The starting design is a 74-residue minibinder that lays its second and third helices across the strands and nearby loops of a SPOR domain-containing protein from Brevundimonas.

Target: PAREPARTAARAPAGRWAVQVGAFRDEKVANDWLTELNRRFRTQFAAAERNVQTAGDWYRSRFTGLTETGAKSACEALAERRVTCMVIGPD

Starting binder: QSLEELLKKYAKSPETYAQLQSMMPEFIKLFRRKRKRGKLSEAEKQFLRFLATAGISPKKAEEILKALKKEVNQ

Folding the sequences together gives this model.
Amino acid sequence: PAREPARTAARAPAGRWAVQVGAFRDEKVANDWLTELNRRFRTQFAAAERNVQTAGDWYRSRFTGLTETGAKSACEALAERRVTCMVIGPD
Amino acid sequence: QSLEELLKKYAKSPETYAQLQSMMPEFIKLFRRKRKRGKLSEAEKQFLRFLATAGISPKKAEEILKALKKEVNQ
Repeated sequence: PAREPARTAARAPAGRWAVQVGAFRDEKVANDWLTELNRRFRTQFAAAERNVQTAGDWYRSRFTGLTETGAKSACEALAERRVTCMVIGPD
Repeated sequence: QSLEELLKKYAKSPETYAQLQSMMPEFIKLFRRKRKRGKLSEAEKQFLRFLATAGISPKKAEEILKALKKEVNQ
């Protein structure tokens, strides 16, 4: 059974929440924004994964792998510093 | 006026418009789900806060909210 894929890898989804912090026409800019915010908000994003999602002509800057509480508190912290942020839930 | 037209009209810059427009599909999904659960006010609060953070005045934000809700009902 060595080749059986972990298709049932629906293991504990501890971080199914995300936040979107920007959208850019240039992938490097989208990545640079994530790097900048990860540095400025280290506590909020320490456990997050950085993800640039392509959507049409846009590169969306997202932090993924967050808990619901983590995503909400991250967006609150960003809002205090005038950085747009939307909590994105699994549903 | 349509949601997209209002966003373009009221965004302070092309970059702000892009940020707003990119998130509208997610907000539409959020509104539809919260409406079904009788919690639409929670979605409205998040949306208005998002717009305020992007620099949209309260009066303009209410216009955008109305347009979003119209889109949600389609």

The structures here are computed, not measured, and each change in binding reflects how a structure prediction model judges that variant's interface.

On binder helix 2, Ala18 rests on the target's Trp58, while Gln19 and Ser22 hydrogen-bond to the target's Ala23 backbone and Gln20, respectively. Met23, Glu26 and Phe27 gather around target Met86, and Glu26 and Arg33 form salt bridges with target Arg62 and Asp91. From helix 3, Gln46 hydrogen-bonds to the backbone of target Val87, while Phe50 and Thr53 cover the target's Arg82 to Thr84 stretch. All mutations are in the binder.

The first step combines A18W and T53W, and predicted binding is far weaker. The model can no longer place the binder reliably. Two small side chains that lay directly against the target have become bulky indoles, so crowding is plausible, though either or both could be responsible.

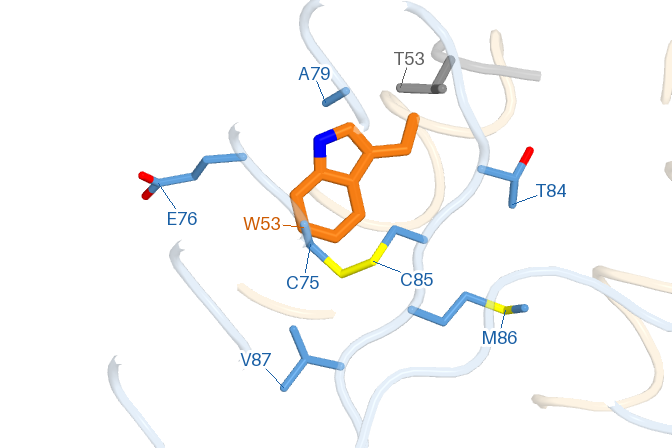
T53W near target Ala79, Thr84 and Cys85, with the old side chain in gray, the new one in orange and target residues in blue. Throughout, dashed lines are the polar contacts of just the one model drawn; the text counts only contacts that most of the models share.

Next, R33I leaves the modelled interface about as good as before. Isoleucine gives up the salt bridge to target Asp91 and only grazes that residue, suggesting that this charge pair contributes little. Arg33 stays.

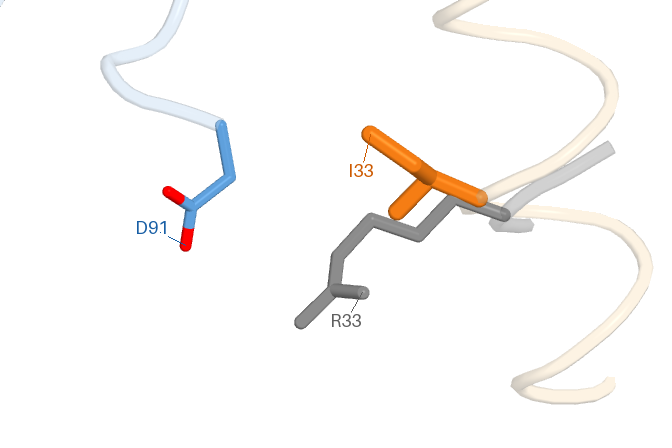
R33I beside target Asp91.

E26L also comes out level in the prediction and is not kept. Leucine loses the salt bridge to target Arg62 and the contact with Ile88, but lies against Arg60 and Met86. Elsewhere, binder Arg49 pairs with target Glu76, so gains may be offsetting losses.

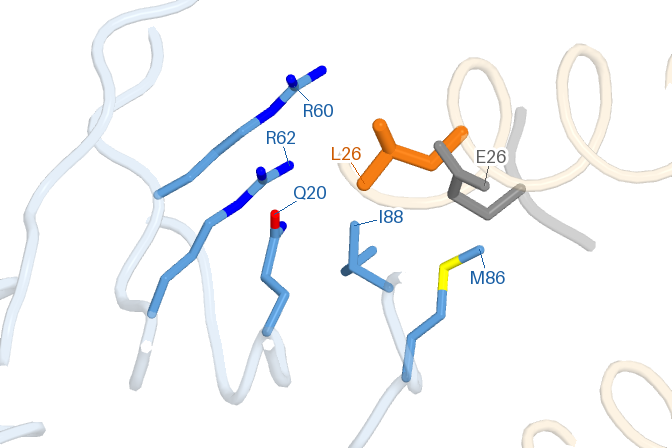
E26L among target Gln20, Arg60, Arg62, Met86 and Ile88.

With R33N, predicted binding is essentially unchanged. The shorter, neutral asparagine hardly reaches target Asp91, another sign that the salt bridge is dispensable. The starting design remains the best so far.

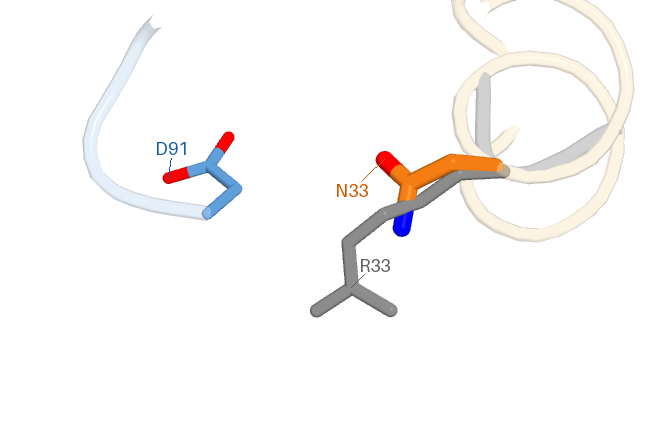
R33N near target Asp91, with the old binder laid onto the new pose.

S22G is predicted to strengthen binding greatly. Glycine sacrifices serine's hydrogen bond to target Gln20 and makes little contact itself, but other binder residues gain: Gln21 meets target Trp58, Met23 meets target Gly22, and Gln46 meets target Met86. Glycine usually costs helix stability, yet here removing the side chain probably lets helix 2 settle closer to the target's sheet. This becomes the best design so far.

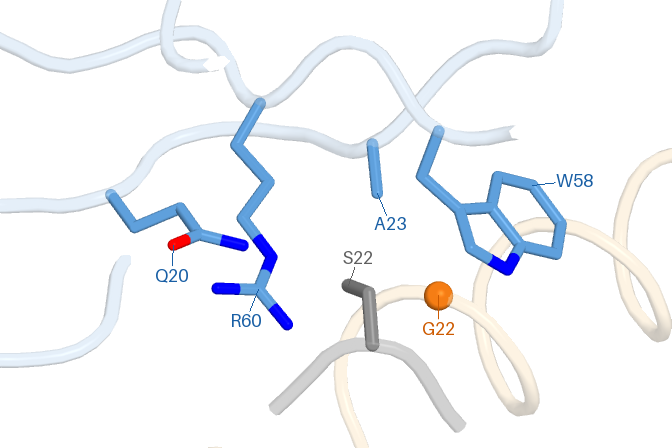
S22G facing target Gln20, Ala23, Trp58 and Arg60.

On that background, R49E makes no real difference to predicted binding. Arg49, on helix 3, lay against target Ala79, whereas glutamate finds no lasting partner. Small gains and losses appear elsewhere, and the mutation is dropped.

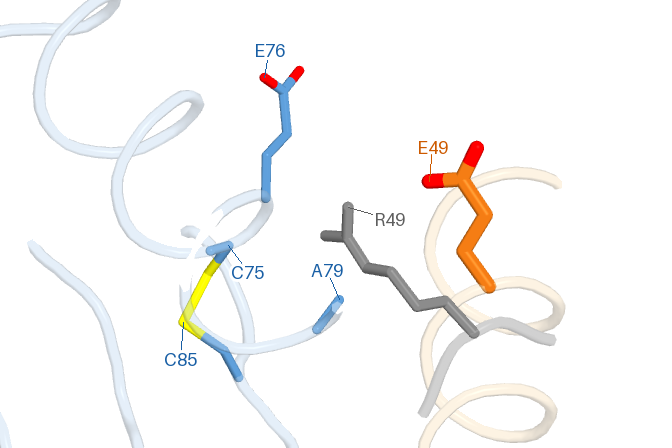
R49E near target Cys75, Glu76, Ala79 and Cys85.

Then comes G22A, and the modelled interface deteriorates sharply. The new methyl group touches target Trp58, but binder Gln21 and Met23 lose their contacts with target Trp58 and Gly22. Since both alanine and serine trail glycine, even a small side chain seems to prop the helix away. The binder keeps its glycine.

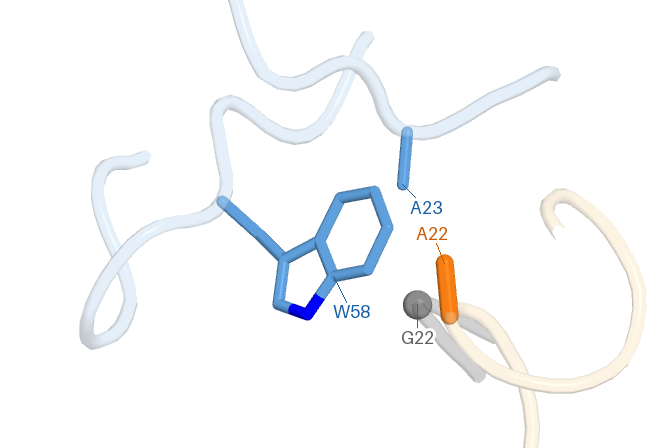
G22A beside target Ala23 and Trp58.

Pairing E26R with R33N comes out far behind in the prediction, with no dependable binding pose. In the best design so far, Glu26 forms salt bridges with target Arg60 and Arg62, so an arginine there would face like charges. That makes E26R the likelier cause, especially as R33N was tolerated in the starting design, but E26R is never tried alone. Neither is kept.

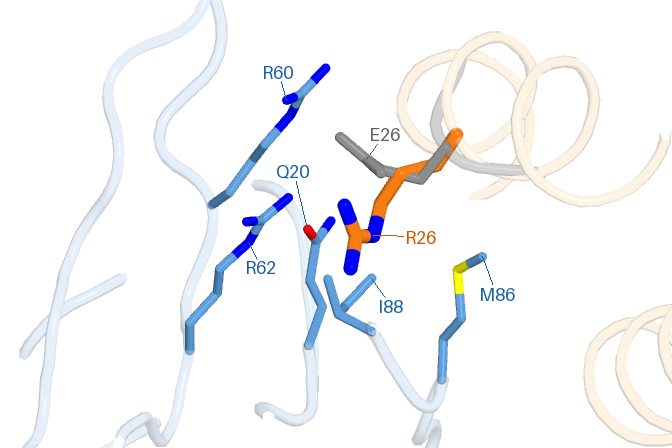
E26R near target Arg60, Arg62 and Met86, with the variant laid onto the earlier design's pose.

R49S is predicted to weaken binding. Serine loses arginine's contact with target Ala79, and binder Met23 and Gln46 slip off target Gly22 and Met86. Glutamate had the same losses without the penalty, so they do not explain the result. Serine's lower helix propensity might play a part. Arg49 stays.

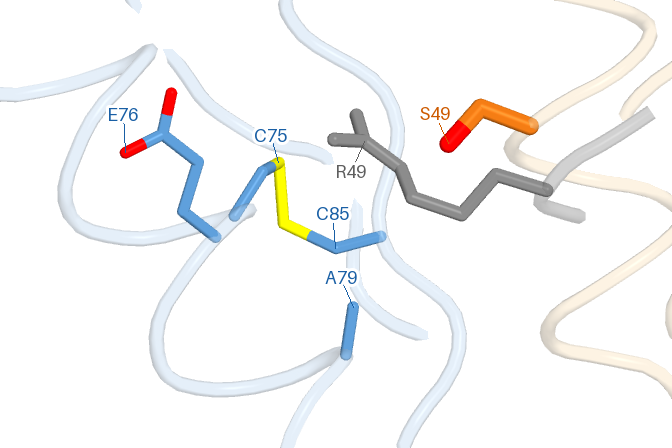
R49S near target Glu76, Ala79 and Cys85.

After F27T, predicted binding is much weaker, and the model is unsure where the binder sits. Phe27 lay against target Met86, a favorable pairing of aromatic ring and thioether. Small, polar, beta-branched threonine probably cannot cover that surface and may also unsettle the helix, so phenylalanine is retained.

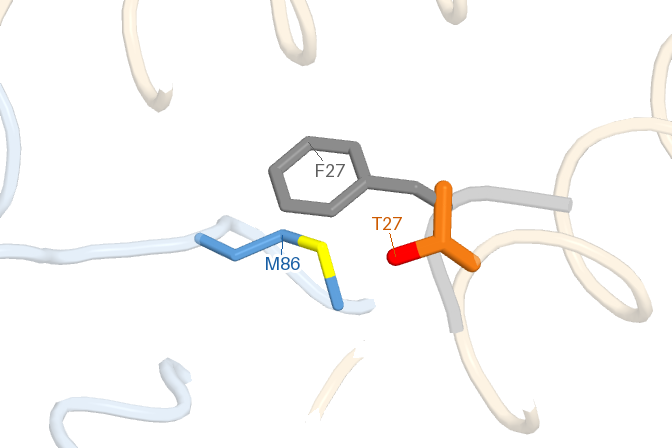
F27T next to target Met86.

R33Q neither helps nor hurts the modelled interface appreciably and is set aside. Arginine now hydrogen-bonds to the backbone of target Asp91, which glutamine only brushes. Meanwhile, binder Gln19 swaps its hydrogen bond from target Ala23 to Thr84. Position 33 again looks permissive.

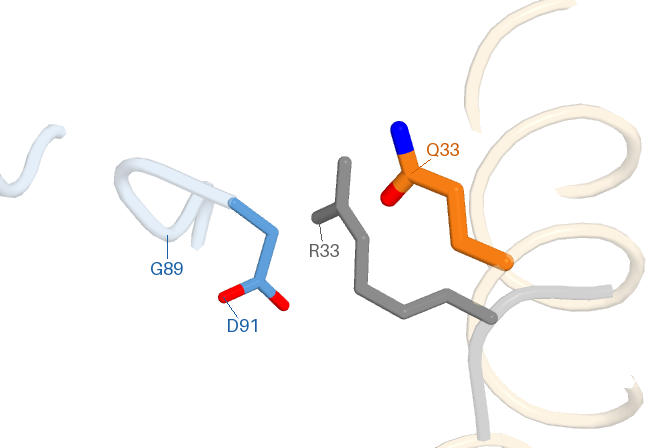
R33Q near target Gly89 and Asp91.

With Q46E, the design falls far behind in the prediction. Gln46 lay along target Met86 and Val87 and hydrogen-bonded to the Val87 backbone, while glutamate scarcely touches Val87. The two side chains have nearly the same shape, so the likely problem is chemical: a carboxylate cannot donate a hydrogen bond as the amide can, and it is costly to shield from water. Gln46 is kept.

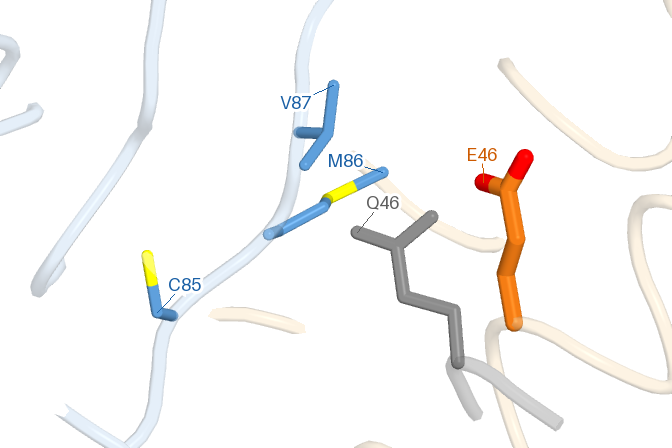
Q46E alongside target Cys85, Met86 and Val87.

A18E comes out ahead in the prediction. Alanine by now makes only glancing contact with target Trp58, whereas the longer glutamate lies against both Trp58 and Arg25. The extra reach probably helps, and a negative charge may suit the neighboring arginine, although no salt bridge is seen. The best design so far now carries S22G and A18E.

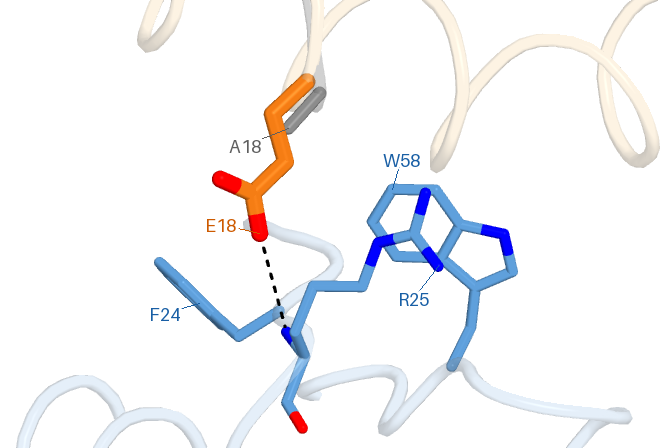
A18E near target Phe24, Arg25 and Trp58.

For R49F, predicted binding holds steady. Phenylalanine touches target Ala79 just as arginine did, and the contacts that shift elsewhere bring no net benefit. The aromatic ring is not carried forward.

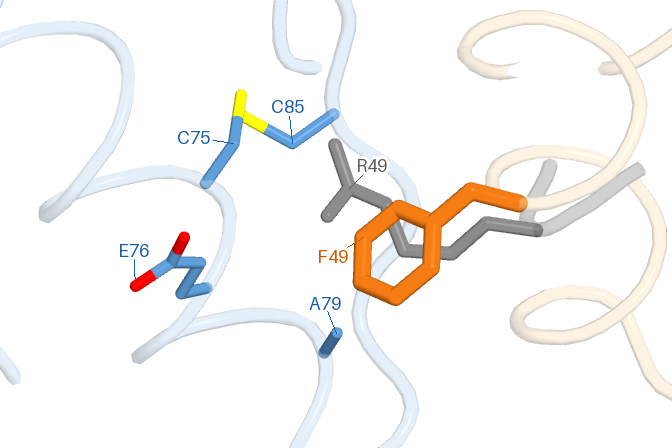
R49F near target Glu76, Ala79 and Cys85.

F50Y and T53V go in together, and the modelled interface improves. Tyr50 keeps phenylalanine's contact with target Thr84 and adds Cys85. Val53, with a methyl in place of threonine's hydroxyl, extends from target Arg82 and Val83 to Ala79 and Thr84 as well. Better coverage of this partly nonpolar patch is a reasonable explanation, but the credit cannot be divided between the mutations. Both join the best design so far.

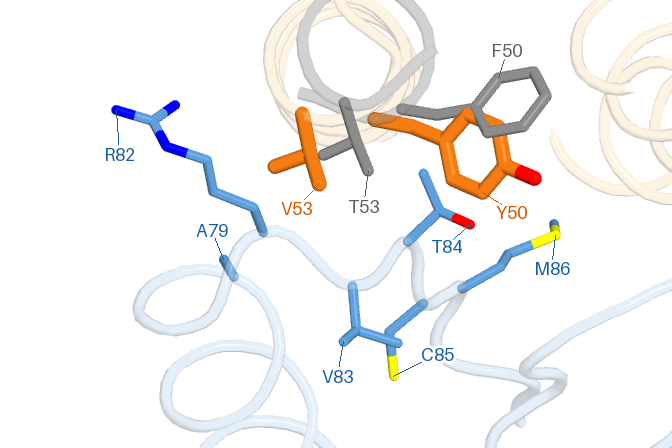
F50Y and T53V against target Ala79, Arg82, Val83, Thr84 and Cys85.

With E26S, predicted binding is stronger. Serine gives up the salt bridges to target Arg60 and Arg62, but stays against Met86 and hydrogen-bonds to Gln20, while binder Met23 gains target Ala23. Leucine had managed without a salt bridge too, so negative charge appears optional here. A compact polar side chain may simply fit better, and the mutation is kept.

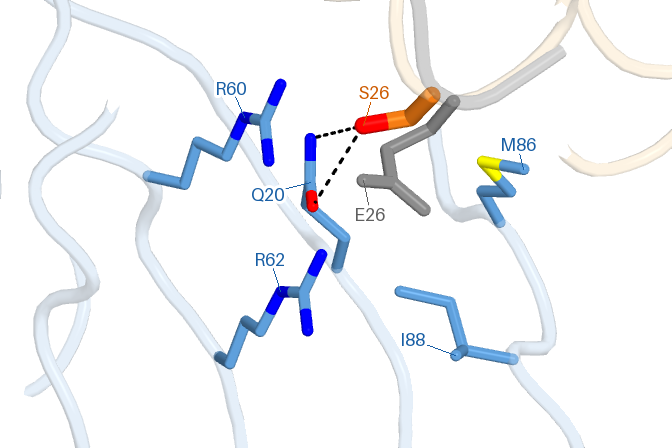
E26S among target Gln20, Arg60, Arg62 and Met86.

The best design overall carries A18E, S22G, E26S, F50Y and T53V. It comes out far ahead of the start in the prediction, with a confidently modelled interface.

Final binder: QSLEELLKKYAKSPETYEQLQGMMPSFIKLFRRKRKRGKLSEAEKQFLRYLAVAGISPKKAEEILKALKKEVNQ

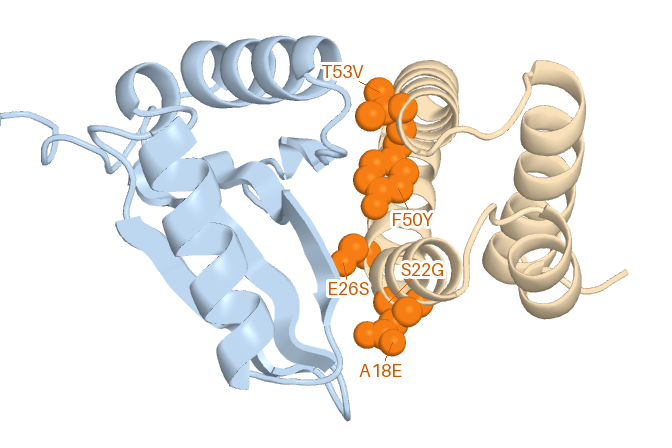
The final complex, with the target in pale blue, the binder in pale orange and the side chains that differ from the start as orange spheres.

For this target, the predictions favor a close fit against the sheet over salt bridges. Target Met86 is the hub, surrounded by binder Met23, Ser26, Phe27, Leu30 and Gln46. Keep a large hydrophobic ring at binder position 27 and the glutamine amide at 46, where it bonds to the target's Val87 backbone. Use glycine at 22, a small hydrogen-bonding residue such as serine at 26, and glutamate at 18 to reach target Trp58. On helix 3, Tyr50 and Val53 are favored as a pair over the target's Ala79 and Arg82 to Cys85. Position 33 tolerates varied side chains, as does 49, apart from serine.

The predictions argue against even a small side chain at 22, threonine at 27 and glutamate at 46. Tryptophans at 18 and 53, and arginine at 26 facing the target's own arginines, also look risky, though that evidence comes only from paired mutations.